The target, a PemK/MazF family toxin from a type II toxin-antitoxin system of Bacillaceae: MKPGDIYNVDFPFKPPFPPDGNNSKKRPALIIAISPDGTALALMVKITGSAPTLKYPNRIEIVHWSQANLDKESYAEIDTEEQFDLKEANTYRGTLNPLDFNNILSEYIKLKSRTRHTRRPAR

The starting design, an 81-residue minibinder: MEEERERREELEILDEIIFVLLAKFTLLGELGREVERAMREGNSEELVELITRLKEMMKEVLEELIEVEREYREVEEELEQ

This is the structural model for those sequences.
Amino acid sequence: MKPGDIYNVDFPFKPPFPPDGNNSKKRPALIIAISPDGTALALMVKITGSAPTLKYPNRIEIVHWSQANLDKESYAEIDTEEQFDLKEANTYRGTLNPLDFNNILSEYIKLKSRTRHTRRPAR
Amino acid sequence: MEEERERREELEILDEIIFVLLAKFTLLGELGREVERAMREGNSEELVELITRLKEMMKEVLEELIEVEREYREVEEELEQ
């Protein structure tokens, strides 16, 4: 496994939680970083079929979704990240085209930089 | 004490950015191997395209590294007072 790989993992719902008490769902997720000590601990972002909206503005298009073994137009939700232990029963799905992955990483970096600057405006 | 905690949280964000930038080095390595393959096969049209892609990605990564280095130094200087 490596950065750019997609696994099906249990991603938690954001509040408000669904009324049936289920607070997570199996979803494709993109590995954007792996622990350097060789454990299966991975930083991942959620992949969704839903385009960006005002409520969810940080969905970045995966242009070559079929090459990544996704079955429809898909987006990386770069503000929805979690750490996962991939030693558990998670299923490999595909690997992003390098151009799509580079674009998603660039947008992730920009988002994190804006988050830092929001805490302390430049002027 | 509260300001120091905020500055250390900013360093954590910057550490994460650096970590993600390391994933781009994996992509650069893959692209470099494709360049080597194209040279071996004598495919000059593909070789030029691959070198162009490599160059553009390296420029982007360099710009990102320059920015994160600047920001990291800024936060560290504020912690040292």
């Amino acid at each position: 496994m490596k950065p750019g790989d997609i696994y099906n993992v249990d991603f938690p719902f954001k509040p408000p939680f669904p009324p049936d008490g289920n607070n997570s769902k199996k979803r494709p997720a993109l590995i954007i970083a792996i622990s350097p000590d060789g454990t299966a601990l991975a930083l991942m972002v959620k992949i969704t079929g839903s385009a960006p909206t005002l409520k969810y503005p940080n969905r970045i298009e995966i242009v070559h979704w079929s090459q990544a073994n996704l079955d429809k137009e898909s987006y990386a939700e770069i503000d929805t990240e979690e750490q996962f232990d991939l030693k558990e029963a998670n299923t490999y799905r595909g690997t992003l085209n390098p151009l799509d992955f580079n674009n998603i990483l660039s947008e992730y970096i920009k988002l994190k930089s804006r988050t830092r600057h929001t805490r302390r405006p430049a002027r | 004490m509260e300001e120091e905690r905020e500055r250390r949280e900013e360093l954590e964000i910057l550490d994460e950015i650096i970590f993600v930038l390391l994933a781009k080095f994996t992509l650069l390595g893959e692209l470099g191997r494709e360049v080597e393959r194209a040279m071996r096969e004598g495919n000059s049209e593909e070789l030029v395209e691959l070198i162009t892609r490599l160059k553009e990605m390296m420029k982007e990564v360099l710009e990102e590294l320059i920015e994160v280095e600047r920001e990291y130094r800024e936060v560290e200087e504020e912690l040292e007072q």

The site lay mainly along a helical stretch of the target, from P98 to R119. Nonpolar side chains such as F101, L105 and I109 sat beside polar N102 and S106, and were followed by a basic patch of K112, R116, R119 and loop residue R120. Target strand residues I32, A33, L43 and E81, with loop residues K2, P3 and P36, completed the surface, which the binder faced with two helices.

All structures and effects on binding described here were computed by prediction, and none was measured in a laboratory. Each step made one or more replacements in the baseline, meaning the best binder design up to that point.

## Step 1: E10L

E10L, in the binder's first helix, was predicted to weaken binding and was dropped. The glutamate had rested against target R116 and R120 and formed salt bridges with them. Leucine still touched these arginines but could not pair with their charges, which suggested that nonpolar contact alone was a poor substitute here.

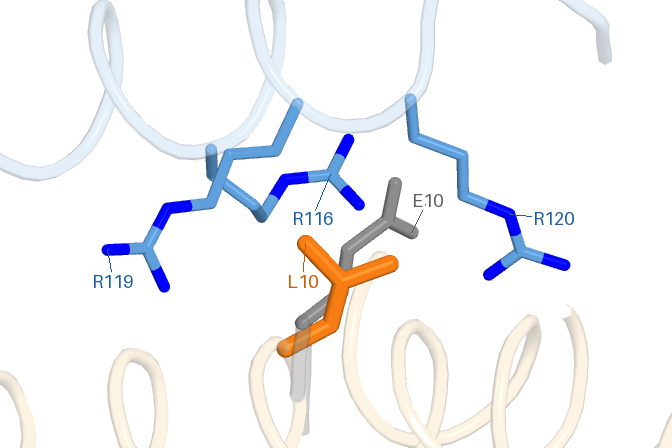
E10L near target R116, R119 and R120, with the old side chain in gray, the new one in orange and target residues in blue. Throughout, dashed lines are the polar contacts of just the one model drawn; the text follows the consensus of the predictions, so the two can differ.

## Step 2: R53N

The second-helix replacement R53N was predicted to strengthen binding, and it entered the baseline. Arginine and asparagine both lay against target L99, so the contacts did not explain the gain. A shorter, neutral side chain may simply have been easier to accommodate beside a leucine.

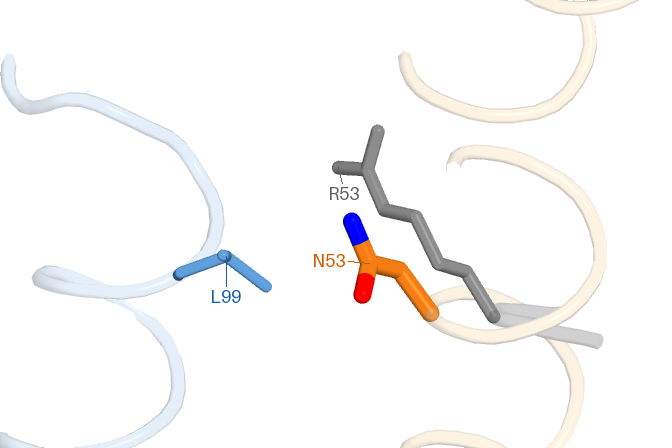
R53N beside target L99.

## Step 3: A23S

Predicted binding strengthened with A23S, in the first helix, and the serine was carried forward. It kept alanine's contact with target P3 and added a hydrogen bond to the backbone of target I32, while binder M57 gained contact with target L99. The hydroxyl probably helped by satisfying a backbone polar group with little added bulk.

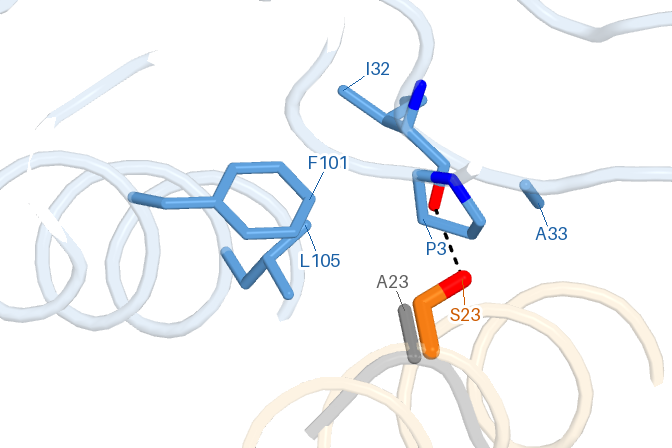
A23S among target P3, I32, A33, F101 and L105.

## Step 4: I13N

I13N weakened predicted binding, so the baseline kept its isoleucine. This first-helix residue had leaned on target K112 and R116, which asparagine only grazed. Binder E10 also lost its salt bridge to target R116, and binder E16 its packing against target Y108. Lysine and arginine carry their charges on long hydrocarbon stems, and these plausibly favored a nonpolar neighbor.

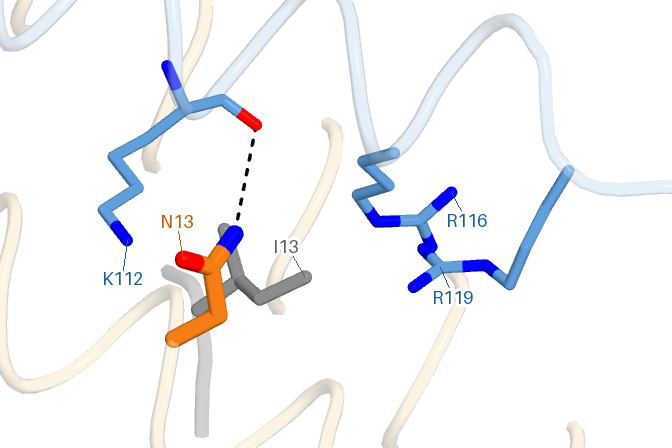
I13N facing target K112, R116 and R119.

## Step 5: E71H

In the second helix, E71H was predicted to weaken binding and was set aside. Histidine stayed against target R116 but lacked glutamate's salt bridge to it and hydrogen bond to target H117. Because histidine is mostly uncharged at neutral pH, the missing negative charge was a likely cause.

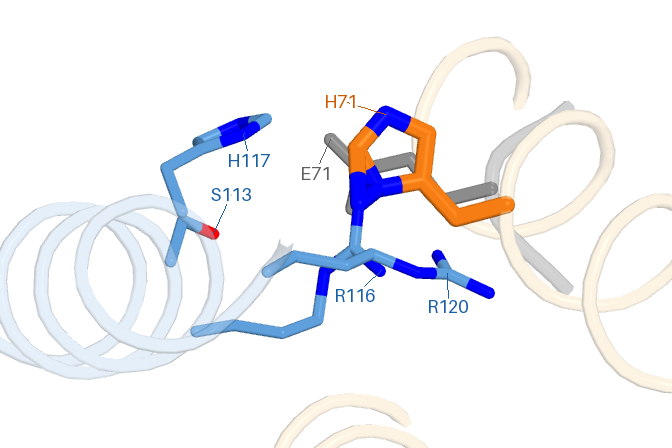
E71H with target S113, R116, H117 and R120.

## Step 6: T26S

T26S left predicted binding essentially unchanged and was not adopted. Neither threonine nor serine made lasting contact with the target from this first-helix position, consistent with the removal of a methyl group mattering little.

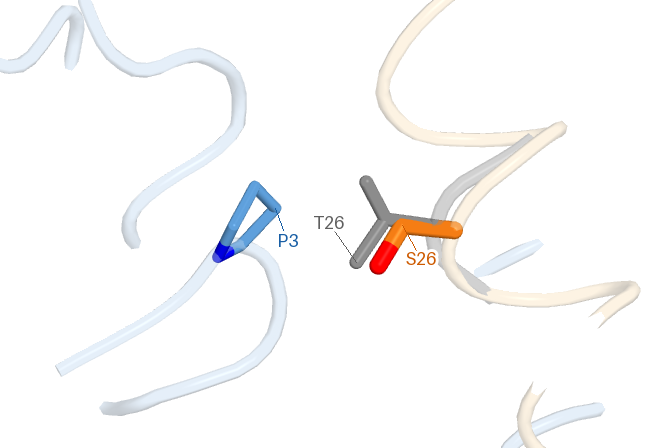
T26S and target P3.

## Step 7: E16R/E78R

Together, the charge reversals E16R/E78R made no appreciable difference to predicted binding, and the baseline stood. In the first helix, binder E16 had formed a salt bridge with target K112 while sitting near the like charge of target E81. Arginine inverted this arrangement, pairing with E81 and lying near K112, and it preserved the contacts with target L43 and Y108. The exchange may have roughly balanced out.

In the second helix, E78R removed a salt bridge to target R120. That interaction seemed dispensable, although opposing effects of the replacements could have cancelled.

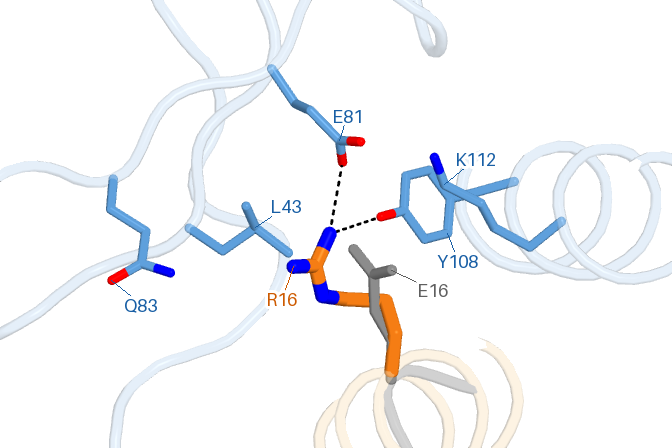
E16R among target L43, E81, Q83, Y108 and K112.

## Step 8: V75Q

Binding was predicted to weaken with V75Q, which was discarded. From the second helix, valine had only brushed target R116 and R120. Glutamine formed a hydrogen bond with R116, but binder E10 lost its salt bridge to that same arginine. The new bond may therefore have displaced a more valuable interaction.

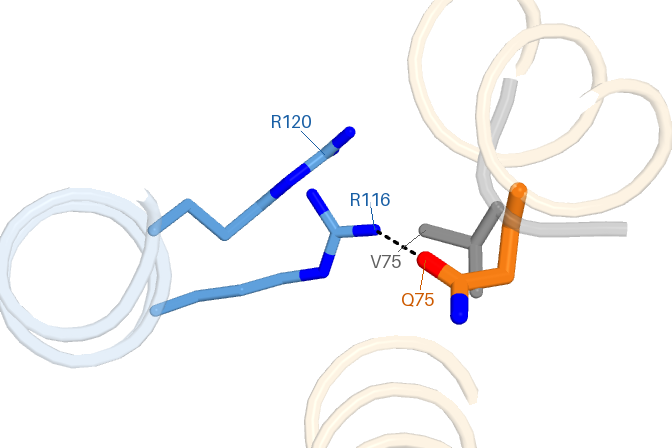
V75Q near target R116 and R120.

## Step 9: S23A/L27I

The first-helix pair S23A/L27I was predicted to weaken binding greatly, and neither replacement was kept. Alanine touched target P3 and F101 but gave up the hydrogen bond to the backbone of target I32, and binder M57 parted from target L99. Isoleucine met the same target residues as leucine had: P98, F101 and N102.

Undoing step 3 probably accounted for some of the loss. Isoleucine, which branches closer to the backbone, may also have fitted less well, but it was not tried alone.

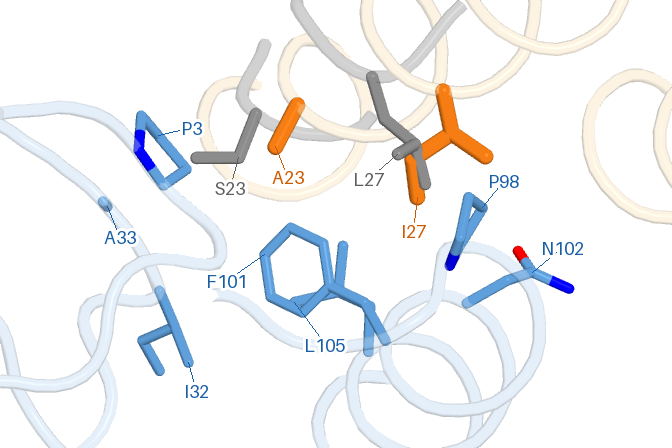
S23A/L27I with target P3, I32, P98, F101 and N102.

## Step 10: F19L/E71D

F19L/E71D was predicted to strengthen binding, and both replacements joined the baseline. In the first helix, leucine retained phenylalanine's contact with target P36 and also reached target A33. In the second, aspartate maintained the packing and salt bridge with target R116, though not the hydrogen bond to target H117.

Neither replacement could be credited separately. Still, the comparison with E71H suggested that a negative charge at binder position 71 mattered more than the bond to H117, which was absent in both cases.

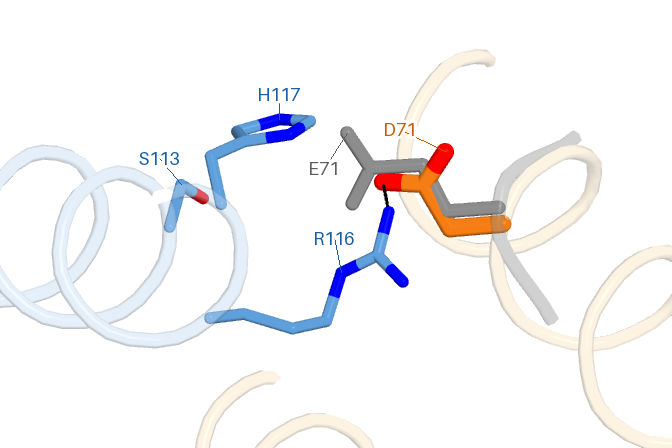
E71D beside target S113, R116 and H117.

## Step 11: E30V/E78Q

With E30V/E78Q, predicted binding weakened, and both glutamates stayed. Binder E30, in the first helix, had lain against target K2, and binder E78 had paired with target R120. Neither new side chain engaged the target steadily, and binder E10 lost its salt bridge to R120 as well. Removing acids near basic residues was a plausible cause. The tolerance of E78R in step 7 pointed toward E30V, without isolating it.

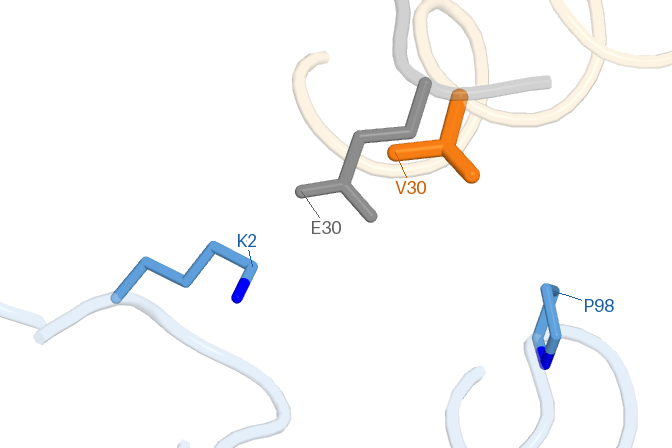
E30V with target K2 and P98.

## Step 12: I17M

I17M, in the first helix, was predicted to weaken binding and went no further. Isoleucine had sat against target I109 and K112, whereas methionine touched K112 and S113. New contacts from binder E64 to target I109 and from binder E67 to target S113 did not make up the difference. The compact, branched isoleucine probably fitted I109 better than the flexible methionine.

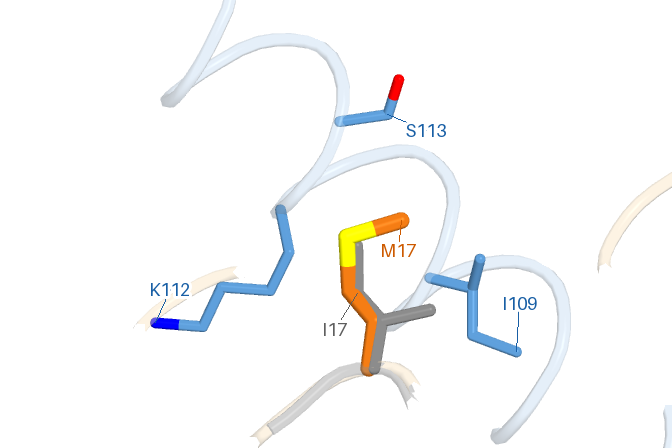
I17M facing target I109, K112 and S113.

## Step 13: E60Y

Predicted binding weakened sharply with E60Y, so the baseline was retained. From the second helix, glutamate had formed hydrogen bonds with target N102 and S106. Tyrosine made almost no contact with either. Its bulky ring apparently could not place a hydroxyl where the carboxylate had accepted those bonds.

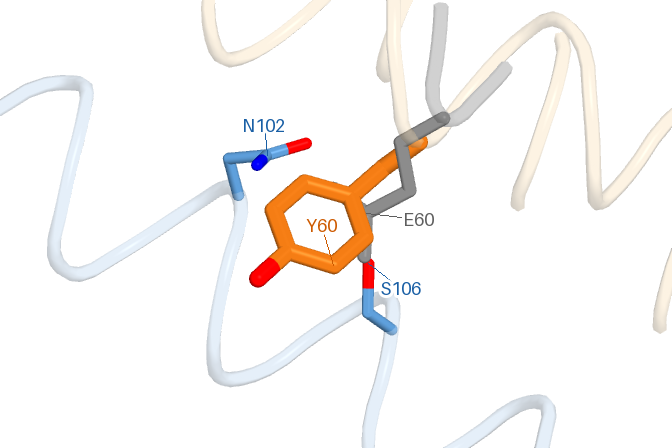
E60Y near target N102 and S106.

## Step 14: L14H

The first-helix replacement L14H was predicted to weaken binding and was not kept. Histidine preserved leucine's contact with target R116 and added a hydrogen bond to it. However, binder E10 lost its salt bridge to R116, and binder E16 its contact with target L43. As with V75Q, a new polar partner seemed to disturb the existing arrangement around this arginine.

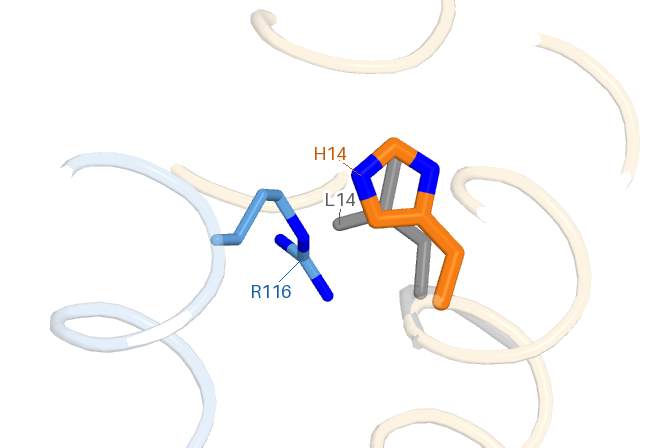
L14H beside target R116.

## Step 15: V20M

Predicted binding held about level with V20M, and valine remained in the first helix. It had nestled against target L105, Y108 and I109, and methionine exchanged L105 for target I32. Binder S23 picked up contact with L105, while binder E16 lost its contact with target L43 and hydrogen bond to Y108 but escaped the like charge of target E81. Gains and losses appeared to offset each other.

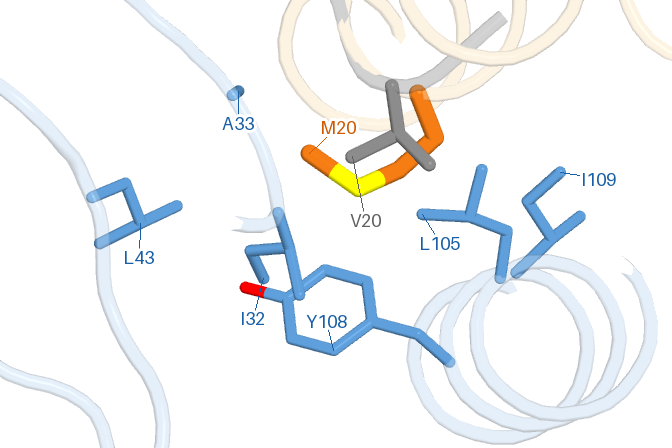
V20M among target I32, L43, L105, Y108 and I109.

## Step 16: K24S/E78A

K24S/E78A was predicted to weaken binding severely and was rejected. In the baseline, first-helix K24 had lain across target L105 and formed hydrogen bonds with target N102 and S106, while binder E78 had paired with target R120. The variant could not be placed reliably on the target, so its contacts were unknown. Since E78 had been replaced without net cost in step 7, shortening K24 was the likelier cause, though it was never tested alone.

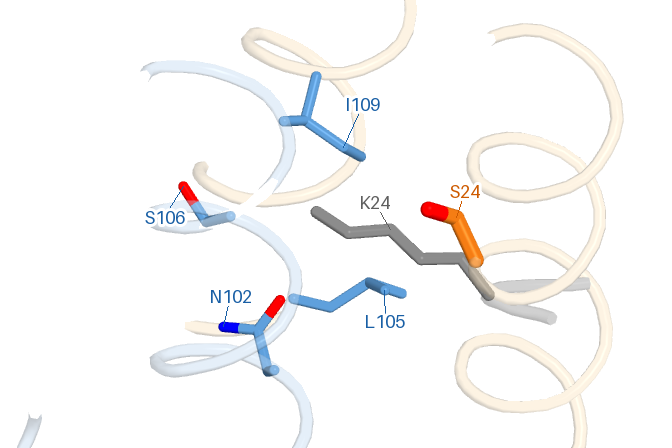
K24S with target N102, L105, S106 and I109.

## Step 17: E16R

On its own, E16R left predicted binding much as it was and was not carried forward. Arginine again traded a salt bridge with target K112 for one with target E81, and it stayed against target L43 and Y108, this time without the hydrogen bond to Y108. With an acid and a base both nearby, either charge presumably met a mixture of attraction and repulsion.

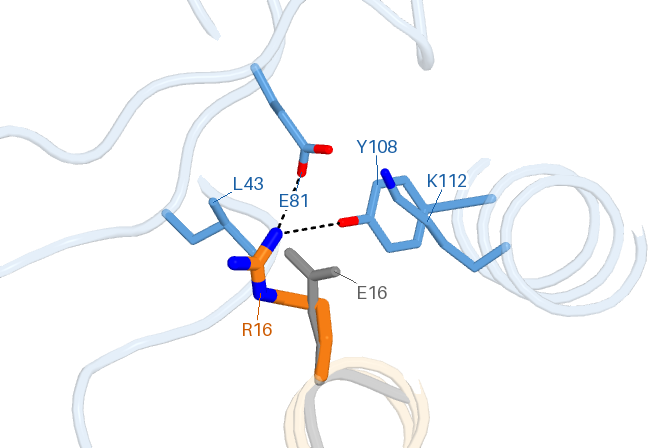
E16R amid target L43, E81, Y108 and K112.

## The final design and what the target favored

The best design overall, carrying F19L/A23S/R53N/E71D: MEEERERREELEILDEIILVLLSKFTLLGELGREVERAMREGNSEELVELITNLKEMMKEVLEELIEVERDYREVEEELEQ

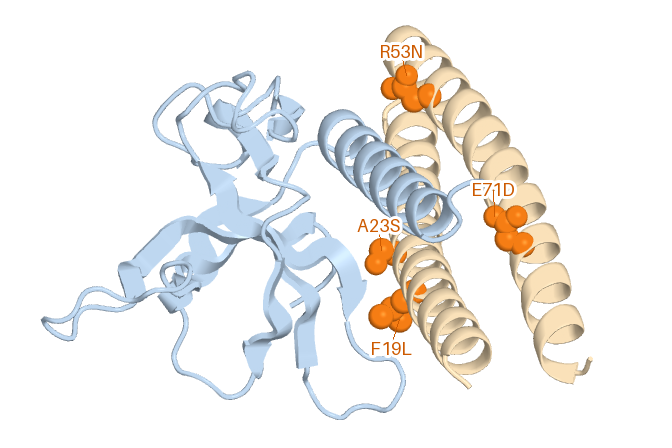
The whole final complex, with the target in pale blue, the binder in pale orange and the side chains that differ from the start as orange spheres.

This design was predicted to bind far better than the starting one, and its interface was modelled with confidence.

Along the binder's first helix, the predictions favored nonpolar side chains at I13, L14 and I17, against target I109, K112 and R116. Binder position 20 accepted valine or methionine, and the best design had leucines at 19 and 27. The favored polar residues were a small serine at 23, bonding to the backbone of target I32, and E60 and probably K24, reaching target N102 and S106. Asparagine was preferred to arginine at binder position 53.

Opposite target R116 and R120, the predictions favored acids at binder positions 10 and 71. Binder position 16 tolerated glutamate or arginine, and 26 threonine or serine. The changes to avoid were removing the charge at 10 or 71, placing a bulky ring at 60, probably shortening K24, and introducing neutral polar side chains at 13, 14 or 75, where each one tried came with the loss of the salt bridge between binder E10 and target R116.